Q: What surface of the toxin does this antibody cover, and with which loops? The target is a RelE/ParE family toxin from Vibrio tritonius, and the binder is an Fv, a heavy and a light variable domain.
Target sequence: MAKRIYVTPLFNKDFLKSELCNGDLISACREIESGNYDASLGGLLYKQRIARKGQGKSGGYRAIVGARIHDVFVFLFLFAKNEQDNISKAEKEALKKLAAVYLKPKVDYAKLEAMVADGSLIKIE
Starting binder, heavy then light: VH: EVQLQQSGAELVKPGASVKLSCKASGYNFTDSYMYWVKQRPGQGPEWIGEIYPKSGSKKFNEKFKSKATLTVDKSSSTAYIQLSSLTSEDSAVYYCSSAYLLRGLLIVGRYWGQGTTLTVSS VL: DVVMTQTPKFLLVSAGDRVTITCKASQSVGLNLAWYQQKPGQSPKLLIYYAEIRYTGVPDRFTGSGYGTDFTFTISAVQAEDLAVYFCQQYRSYPYTFGGGTKLEIK

Folding the sequences together gives this model.
């Protein structure tokens, strides 16, 4: 019923250096759920724009998110607007494979929670 | 075509030092980690350490910290390992290996050199 | 140091057999585990990284699975060209330690 939101350690490193908060990630998931995402990349991957309310134009971010919509979201990569969407074809294919590790053939919730327990994922509350 | 070309075999005496090279081509040398690996016959490989050419940042296996010195020459895309105070225990094949931080994950062992055989003999 | 215990040390099999190799880590390495193939006289070649992701050009018969401390590498139908030593490597914690290797021989 309640969706589960996770971030990878690499995403979290950039996230903690940003001005974004957990609420911004939660809002991004709601936008993806309603079909308001920047792009579907295939392989359960989504590109989503994230901007904090009250921030000027300079505060924009993009995230690459693996998702089974209404179920599980795993934030894989965060980049600033000025980095542009410079994800090569090879990088996109690798990120699809990474999303599959978390989400395919179906979500294994016990595995994801074990990863949270050992620090391989971070759960967003 | 990506290539990691290592220097030729070395035959050295105990107590000496040796410097082995690894010349990279066909990829972005400064944006990839360079690892060094020691492999003795019939044994599993040992990770010696890494250098990140862009920053010069290094990490070592503590076992090799006093034995090995890692450097790079960015202008020639060449990494070096210097091994000091050589003993027969240092006789092995030494590999360089490249690791690339792809957006969101690290690809270790993406490329490997052909190996350099070091023989330490009196 | 994270100790990687790799089993078995040796396998003698027939072409077409299924091969399973395991690596056990002394502490969790998450998904940061790679598998390599080293054919006689050659340097290692990356097969699998991030526990399950096949590197570009690696045939489908090579698969990996696991997380944390327990990892499995499988060759679904061994071919004569698969004669090699296979190693795991963890890359979560420095130093990035390898397993001791599994020598695979084909009858």
């Amino acid at each position: 019923m309640a969706k589960r939101i996770y971030v990878t350690p690499l995403f979290n490193k950039d996230f903690l250096k940003s001005e974004l908060c957990n609420g911004d990630l939660i809002s991004a998931c709601r936008e993806i759920e309603s079909g308001n995402y920047d792009a579907s990349l295939g392989g359960l991957l989504y590109k989503q724009r994230i901007a904090r309310k009250g921030q000027g134009k300079s505060g924009g971010y993009r995230a690459i998110v693996g998702a089974r919509i209404h179920d599980v979201f795993v934030f894989l990569f965060l980049f600033a607007k000025n980095e542009q969407d410079n994800i090569s074809k090879a990088e996109k294919e690798a990120l699809k494979k990474l999303a599959a590790v978390y989400l395919k053939p179906k979500v294994d919730y016990a595995k994801l929670e074990a990863m949270v327990a050992d620090g391989s994922l971070i759960k967003i509350e | 075509e990506v290539q990691l070309q290592q220097s030729g075999a070395e035959l050295v005496k105990p107590g000496a030092s040796v410097k082995l090279s690894c010349k990279a081509s066909g990829y972005n040398f400064t944006d990839s980690y360079m690892y060094w690996v020691k492999q003795r016959p019939g044994q599993g490989p040992e990770w010696i350490g890494e250098i990140y050419p862009k920053s010069g940042s290094k990490k070592f296996n503590e076992k090799f910290k006093s034995k090995a010195t890692l450097t790079v020459d960015k202008s020639s895309s060449t990494a070096y390992i210097q091994l000091s105070s050589l003993t027969s225990e240092d006789s092995a094949v030494y590999y360089c290996s490249s690791a690339y931080l792809l957006r969101g994950l690290l690809i270790v062992g993406r490329y490997w050199g052909q190996g350099t055989t070091l023989t330490v003999s009196s | 140091d994270v100790v990687m215990t790799q089993t078995p040390k040796f396998l003698l099999v027939s072409a077409g057999d299924r091969v399973t190799i395991t690596c056990k880590a002394s502490q969790s390495v998450g998904l940061n585990l790679a598998w390599y193939q080293q054919k006689p006289g050659q340097s290692p070649k990356l097969l699998i990284y991030y526990a399950e992701i096949r590197y570009t050009g690696v045939p489908d018969r090579f698969t990996g699975s696991g997380y944390g401390t327990d990892f499995t590498f499988t060759i679904s139908a061994v071919q004569a060209e698969d004669l090699a030593v296979y190693f795991c490597q963890q890359y979560r914690s420095y130093p990035y330690t390898f397993g001791g290797g599994t020598k695979l021989e084909i009858k």

A: It covers a mostly greasy helical face with charged residues at its edges. CDR-H3 of the heavy chain lies over L10, F77, E91 and L98. The light chain takes K97 to Y102, K111, M115 and D118. Every structure and outcome discussed here is computed; none has been measured at the bench. Prefixes H: and L: mark binder residues, numbered sequentially along each chain; residues without a prefix belong to the target.

Q: Trial 1 combines H:L102P in CDR-H3 with L:Y50W in CDR-L2. In the start, H:L102 packs against E91 and L:Y50 against L98. What happens?

A: It scores far below the running best, which is still the start. Neither new residue is placed reliably, so there are no contacts to interpret. Proline's rigidity may not suit that point in the loop, though the pair can't be separated.

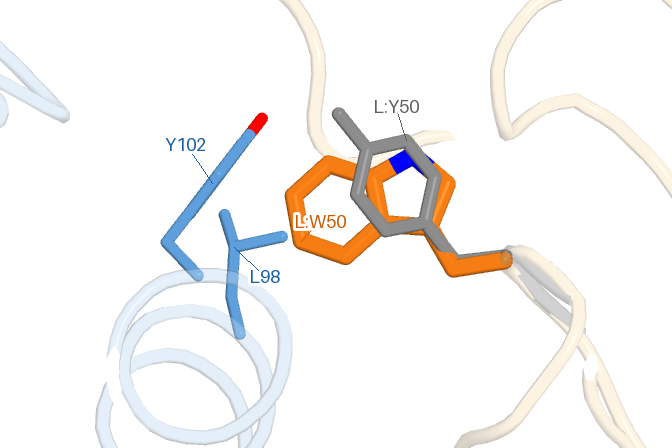
L:Y50W, with the old side chain in gray, the new one in orange and the target's L98 and Y102 in blue, laid onto the earlier design's pose. Here and below, any dashes link polar atoms that lie close in one sampled model; only those that persist from model to model count as bonds in the text.

Q: Trial 2 pairs H:R103H with L:I53V. H:R103 packs on F77, while L:I53 touches K97, L98 and V101. Does the pair help?

A: No, it scores below the running best. H:H103 keeps F77 and adds packing and a hydrogen bond to E91, but L:V53 touches only K97. Valine is smaller than isoleucine, which probably costs greasy cover.

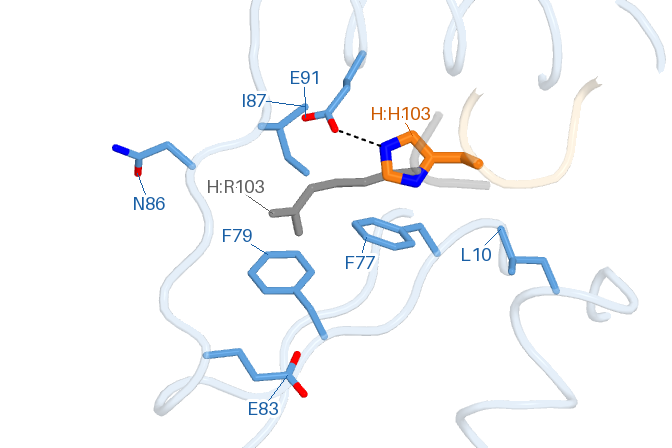
H:R103H beside the target's F77, F79, E83 and E91.

Q: Trial 3 makes H:G104S and L:Y50R. H:G104 only grazes L10, F77 and their neighbors, and L:Y50 packs on L98. How does that score?

A: Far below the running best, and the model settles on no dependable position for either residue. Arginine would put a charge where tyrosine lay against a leucine, a plausible handicap.

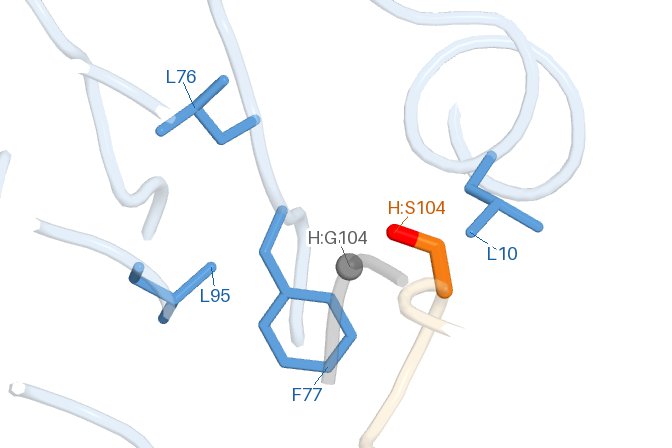
H:G104S near the target's L10, L76, F77 and L95, laid onto the earlier design's pose.

Q: Trial 4 brings H:L102N and L:L31H. H:L102 packs on E91; L:L31, in CDR-L1, sits among V101, Y102 and M115. Is polarity tolerated?

A: The pair scores far below the running best, again without a trustworthy pose. Histidine is more polar than leucine, which probably suits that largely greasy patch poorly.

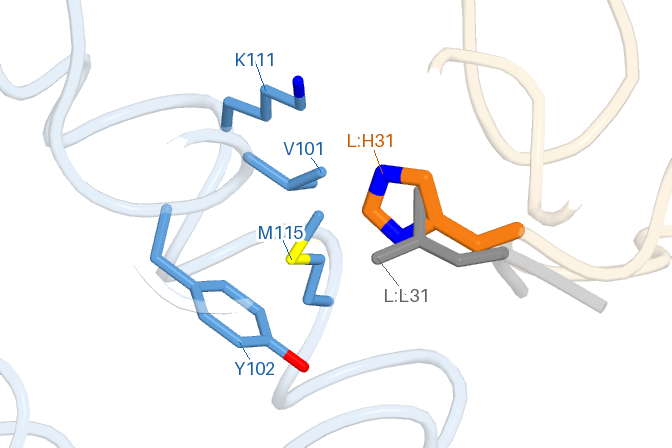
L:L31H with the target's V101, Y102, K111 and M115.

Q: Trial 5 changes four residues: H:L101Q, H:R103K, L:G30R and L:I53V. H:L101 brushes L10, H:R103 packs on F77, L:G30 skims D118 and S120, and L:I53 covers K97, L98 and V101. What is the result?

A: A score far below the running best, with all four positions left uncertain. H:K103 keeps the positive charge, so charge alone doesn't rescue the set. Polar glutamine beside L10 is one possible weakness among several.

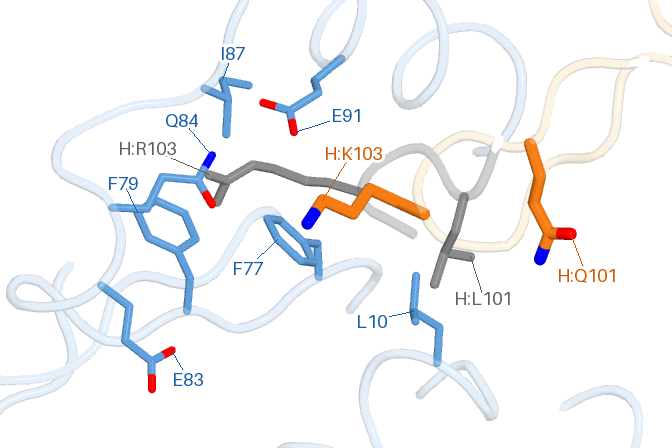
H:L101Q and H:R103K, with the target's L10, F77, E83 and E91 among the residues shown.

Q: Trial 6 joins H:L105F to L:I53R. H:L105 packs on L98, and L:I53 on K97, L98 and V101. Does more bulk and charge pay?

A: It scores far below the running best, and neither side chain gets a reliable placement. L:R53 would bring a positive charge near K97, so repulsion may contribute.

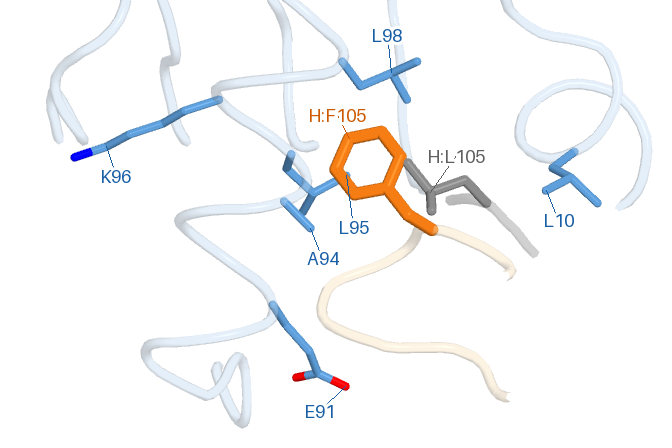
H:L105F near the target's L10, E91, A94, L95 and L98, laid onto the earlier design's pose.

Q: Trial 7 has L:S28R and L:I53S. L:S28 packs on D118 and hydrogen-bonds to it; L:I53 has the same greasy contacts as before. Does arginine profit from the acid?

A: Not here: the score is far below the running best, and the pose is unsure. Serine at 53 is small and polar, likely a poor replacement for isoleucine over L98 and V101.

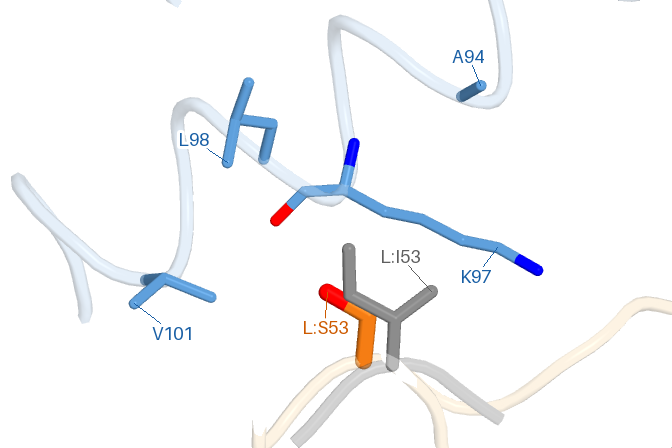
L:I53S with the target's A94, K97, L98 and V101.

Q: Trial 8 makes H:R103S, H:G104H, L:S28H and L:L31I. The old residues pack on F77, graze the L10 and F77 area, bond to D118, and pack on V101, Y102 and M115, in that order. What comes of it?

A: The set scores far below the running best, with nothing at these four sites confidently modelled. Serine lacks arginine's length and charge, which may hurt at H:103, but no single edit can be blamed.

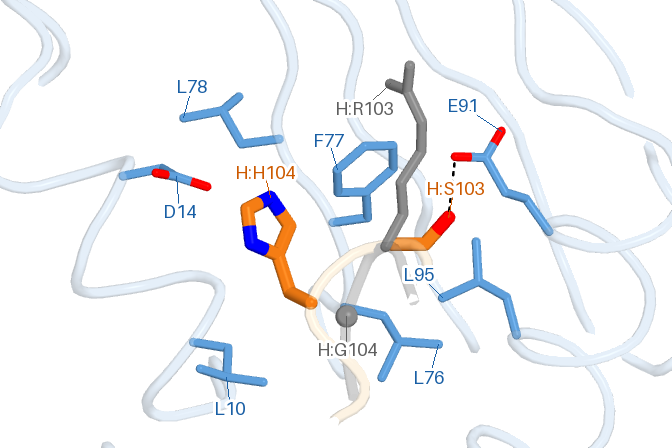
H:R103S and H:G104H, with the target's L10, F77, E91 and L95 among the residues shown.

Q: Trial 9 is H:L102F with L:L31I. H:L102 packs on E91, and L:L31 on V101, Y102 and M115. And this one?

A: This one scores above the running best, so both edits are carried forward. The two new residues keep the old contacts, and H:L105 now also packs on A94. Phenylalanine's larger surface may steady the loop, but the contacts don't show which edit matters.

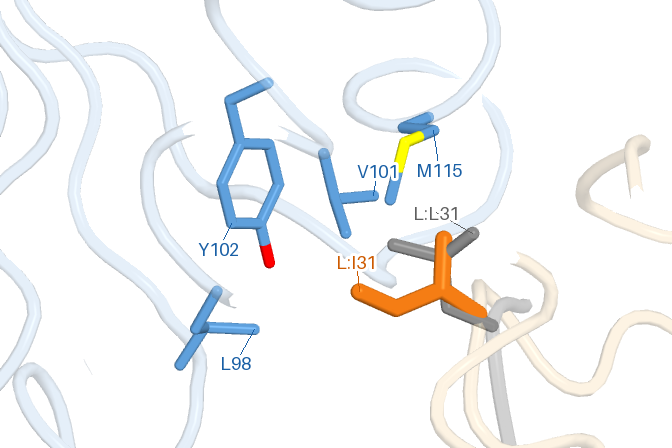
L:L31I with the target's L98, V101, Y102 and M115.

Q: Trial 10 tries L:S28T and L:G30N on that new design. L:S28 holds D118 by packing and a hydrogen bond; L:G30 barely reaches S120. Better or not?

A: It scores below the running best. L:N30 gains packing and a hydrogen bond to S120, while L:T28 still packs on D118 but loses its hydrogen bond. That lost polar contact may outweigh the gain.

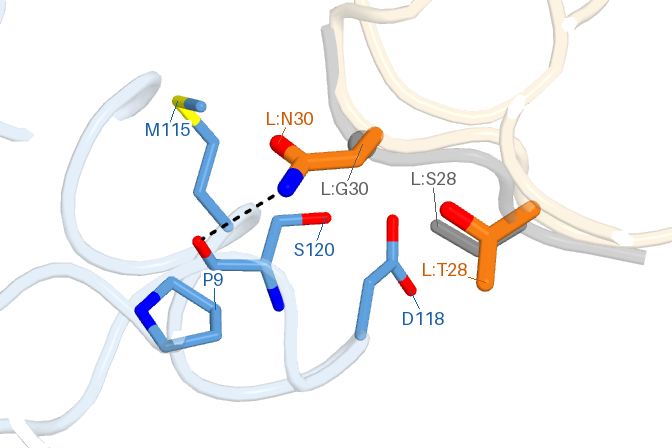
L:S28T and L:G30N with the target's P9, M115, D118 and S120.

Q: Trial 11 sets H:Y100L, H:F102M, H:G104Y and L:G30L. H:Y100 hydrogen-bonds to E91, H:F102 packs on E91, H:G104 grazes L10 and F77, and L:G30 skims S120. Do four larger or greasier choices add up?

A: The score falls far below the running best, despite new contacts. H:M102 reaches A90, E91 and A94; H:Y104 packs on F77, E91 and L95 and bonds to E91's backbone; H:R103 forms a salt bridge with E91; L:L30 packs on S120. Yet H:L100 has no steady contact, and the light chain loses packing from L:S28 on D118, L:I31 on Y102 and L:Y50 on L98. The heavy-chain gains may come at the light chain's expense.

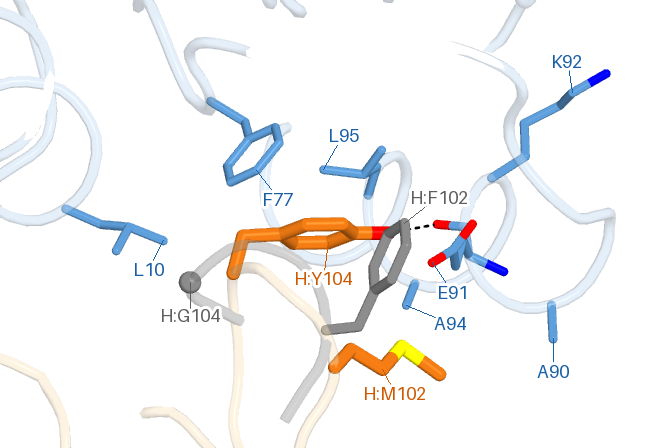
H:F102M and H:G104Y, with the target's F77, A90, E91, A94 and L95 among the residues shown.

Q: Trial 12 combines H:R103M, H:G104F, L:Y50L and L:R92N. H:R103 now packs on F77 and F79, pairs with E83 and bonds to N86's backbone. H:G104 grazes L10 and F77, L:Y50 packs on L98, and L:R92 brushes D118 to S120. What follows?

A: A score far below the running best, and no firm placement for the new residues. Methionine cannot replace arginine's charge beside E83, a likely cost among four changes.

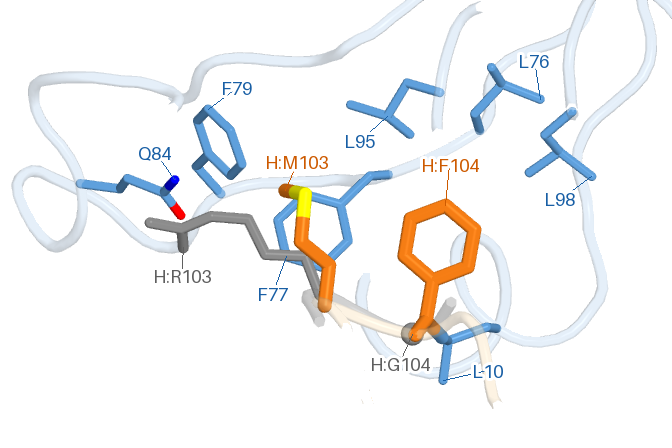
H:R103M and H:G104F, with the target's L10, F77, F79 and Q84 among the residues shown.

Q: Trial 13 makes H:L105G, L:S28R, L:I31V and L:Y50K. H:L105 packs on A94, L95 and L98; L:S28 holds D118; L:I31 covers V101, Y102 and M115; L:Y50 rests on L98. How does it compare?

A: It lands far below the running best, with the edited sites poorly defined. Glycine has no side chain to cover the greasy patch at H:105, which probably matters, though the other edits may too.

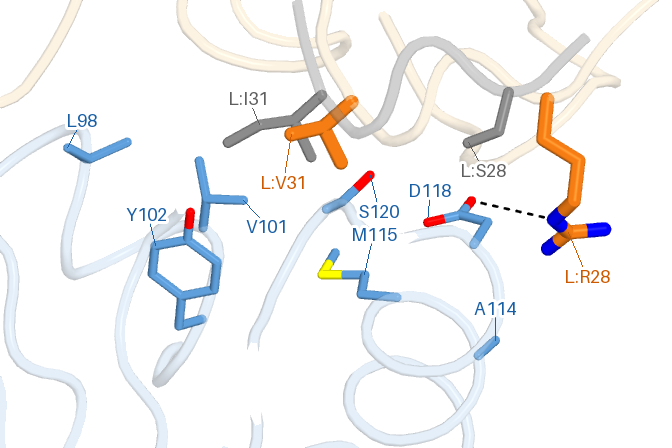
L:S28R and L:I31V, with the target's V101, Y102, M115 and D118 among the residues shown.

Q: Trial 14 is H:R103Q plus L:R92N. H:R103 has its F77, F79, E83 and N86 contacts, and L:R92 lies lightly by D118, G119 and S120. Can uncharged residues serve?

A: These score below the running best. H:Q103 packs on F79 and bonds to Q84's backbone, and H:Y100 gains packing on E91, but L:N92 has no steady contact. Glutamine packs less here and has no charge to offer E83, which may explain part of the drop.

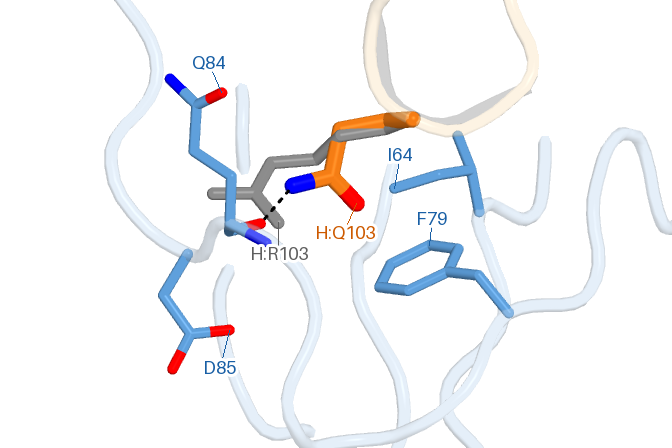
H:R103Q with the target's I64, F79, Q84 and D85, the old binder laid onto the new pose.

Q: Trial 15 tests H:F102W and H:L105I. H:F102 packs on E91, and H:L105 on A94, L95 and L98. Is a bigger aromatic welcome?

A: The pair scores far below the running best, even though H:W102 packs on I87, E91 and L95 and hydrogen-bonds to E91. H:I105 loses A94, and L:I31 loses Y102. Tryptophan's bulk may disturb its surroundings, but the contacts don't fully account for so large a fall.

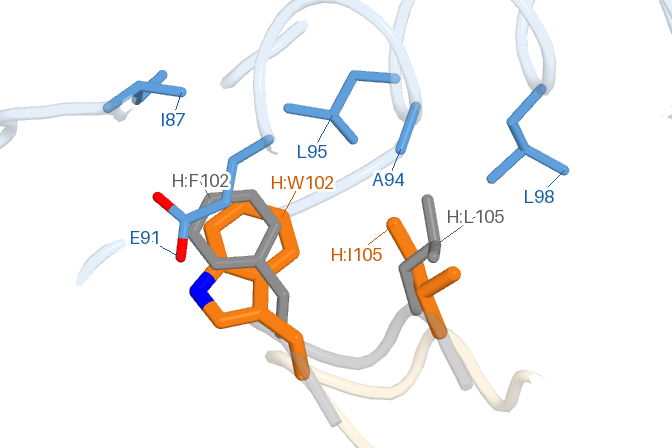
H:F102W and H:L105I with the target's I87, E91, A94, L95 and L98.

Q: Trial 16 makes H:R103Y and H:V108P. H:R103 has the same packing, salt bridge and backbone bond as before; H:V108 has no steady target contact. What now?

A: The design scores above the running best, and both edits stay. H:Y103 gives up the salt bridge but packs on F77, F79, Q84 and I87 and bonds to Q84's backbone. H:Y100 gains packing on E91, and H:L105 on F77. An aromatic ring may repay the lost charge with packing; H:P108 still touches nothing steadily, so its share is unknown.

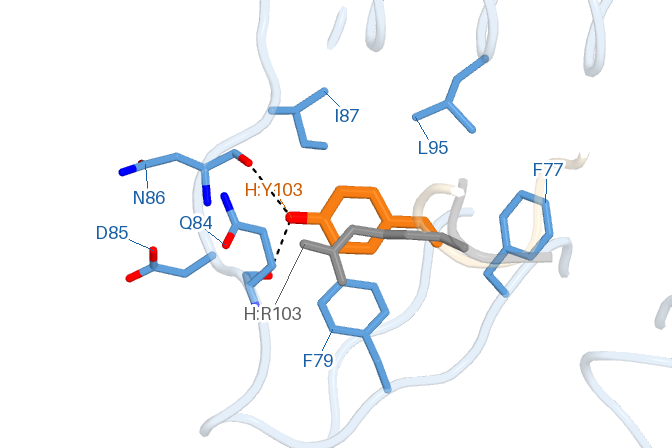
H:R103Y, with the target's F77, F79, Q84 and I87 among the residues shown.

Q: Trial 17 makes H:A99G, H:Y100R, H:Y103R and H:L105V. H:A99 has no steady contact, H:Y100 packs on and bonds to E91, H:Y103 has the contacts just described, and H:L105 packs on F77, A94, L95 and L98. Where does it land?

A: Above the running best, so all four edits are kept. H:R103 packs on F77, F79, E91 and L95, forms salt bridges with E83 and E91, and bonds to N86's backbone. H:R100 only grazes E91, H:V105 keeps just A94 and L95, H:F102 loses L95 and L:I53 loses L98. Arginine's charge between two acids is a likely asset, but the four edits aren't separated.

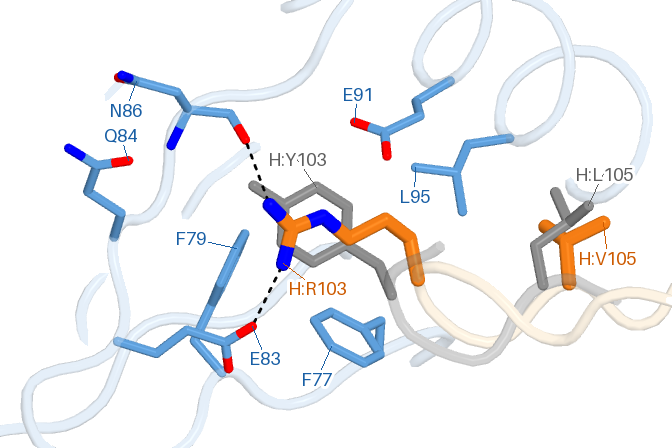
H:Y103R and H:L105V, with the target's F77, E83, N86, E91 and L95 among the residues shown.

Q: Which design finishes best?

A: The one from trial 17, which scores far above the start. It differs by H:A99G, H:Y100R, H:L102F, H:L105V, H:V108P and L:L31I; H:103 is arginine again, as at the outset.
Final binder, heavy then light: VH: EVQLQQSGAELVKPGASVKLSCKASGYNFTDSYMYWVKQRPGQGPEWIGEIYPKSGSKKFNEKFKSKATLTVDKSSSTAYIQLSSLTSEDSAVYYCSSGRLFRGVLIPGRYWGQGTTLTVSS VL: DVVMTQTPKFLLVSAGDRVTITCKASQSVGINLAWYQQKPGQSPKLLIYYAEIRYTGVPDRFTGSGYGTDFTFTISAVQAEDLAVYFCQQYRSYPYTFGGGTKLEIK

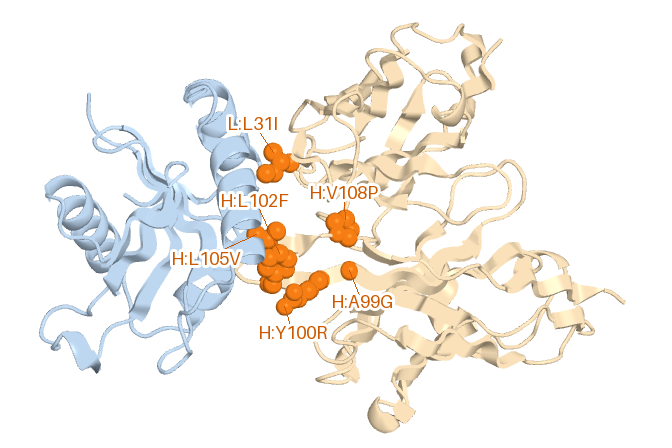
The whole final complex, with the target in pale blue, the binder in pale orange and the side chains that differ from the start as orange spheres.

Q: So what does this target want from a binder?

A: The predictions favor a long side chain at H:103 that packs on F77 and F79. Arginine also answers E83 and E91, and tyrosine did well too; histidine, lysine, serine, methionine and glutamine all sat in losing sets. At H:102 they favor phenylalanine, with proline, asparagine, methionine and tryptophan in losing sets. H:105 wants a modest greasy residue, leucine or valine, though isoleucine lost alongside H:F102W, so the rule is loose.

On the light chain, keep isoleucine at L:31 and L:53 over the V101 patch, tyrosine at L:50 against L98, serine at L:28 by D118, and arginine at L:92 near D118 and S120. Avoid putting polar or charged groups on the greasy patch, and leave H:G104 and L:G30 alone, since every replacement tried there lost. Most edits came in groups, so these are leanings, not proven single effects. More contacts did not guarantee a better score, so a new contact is worth little if it loosens the rest of the interface.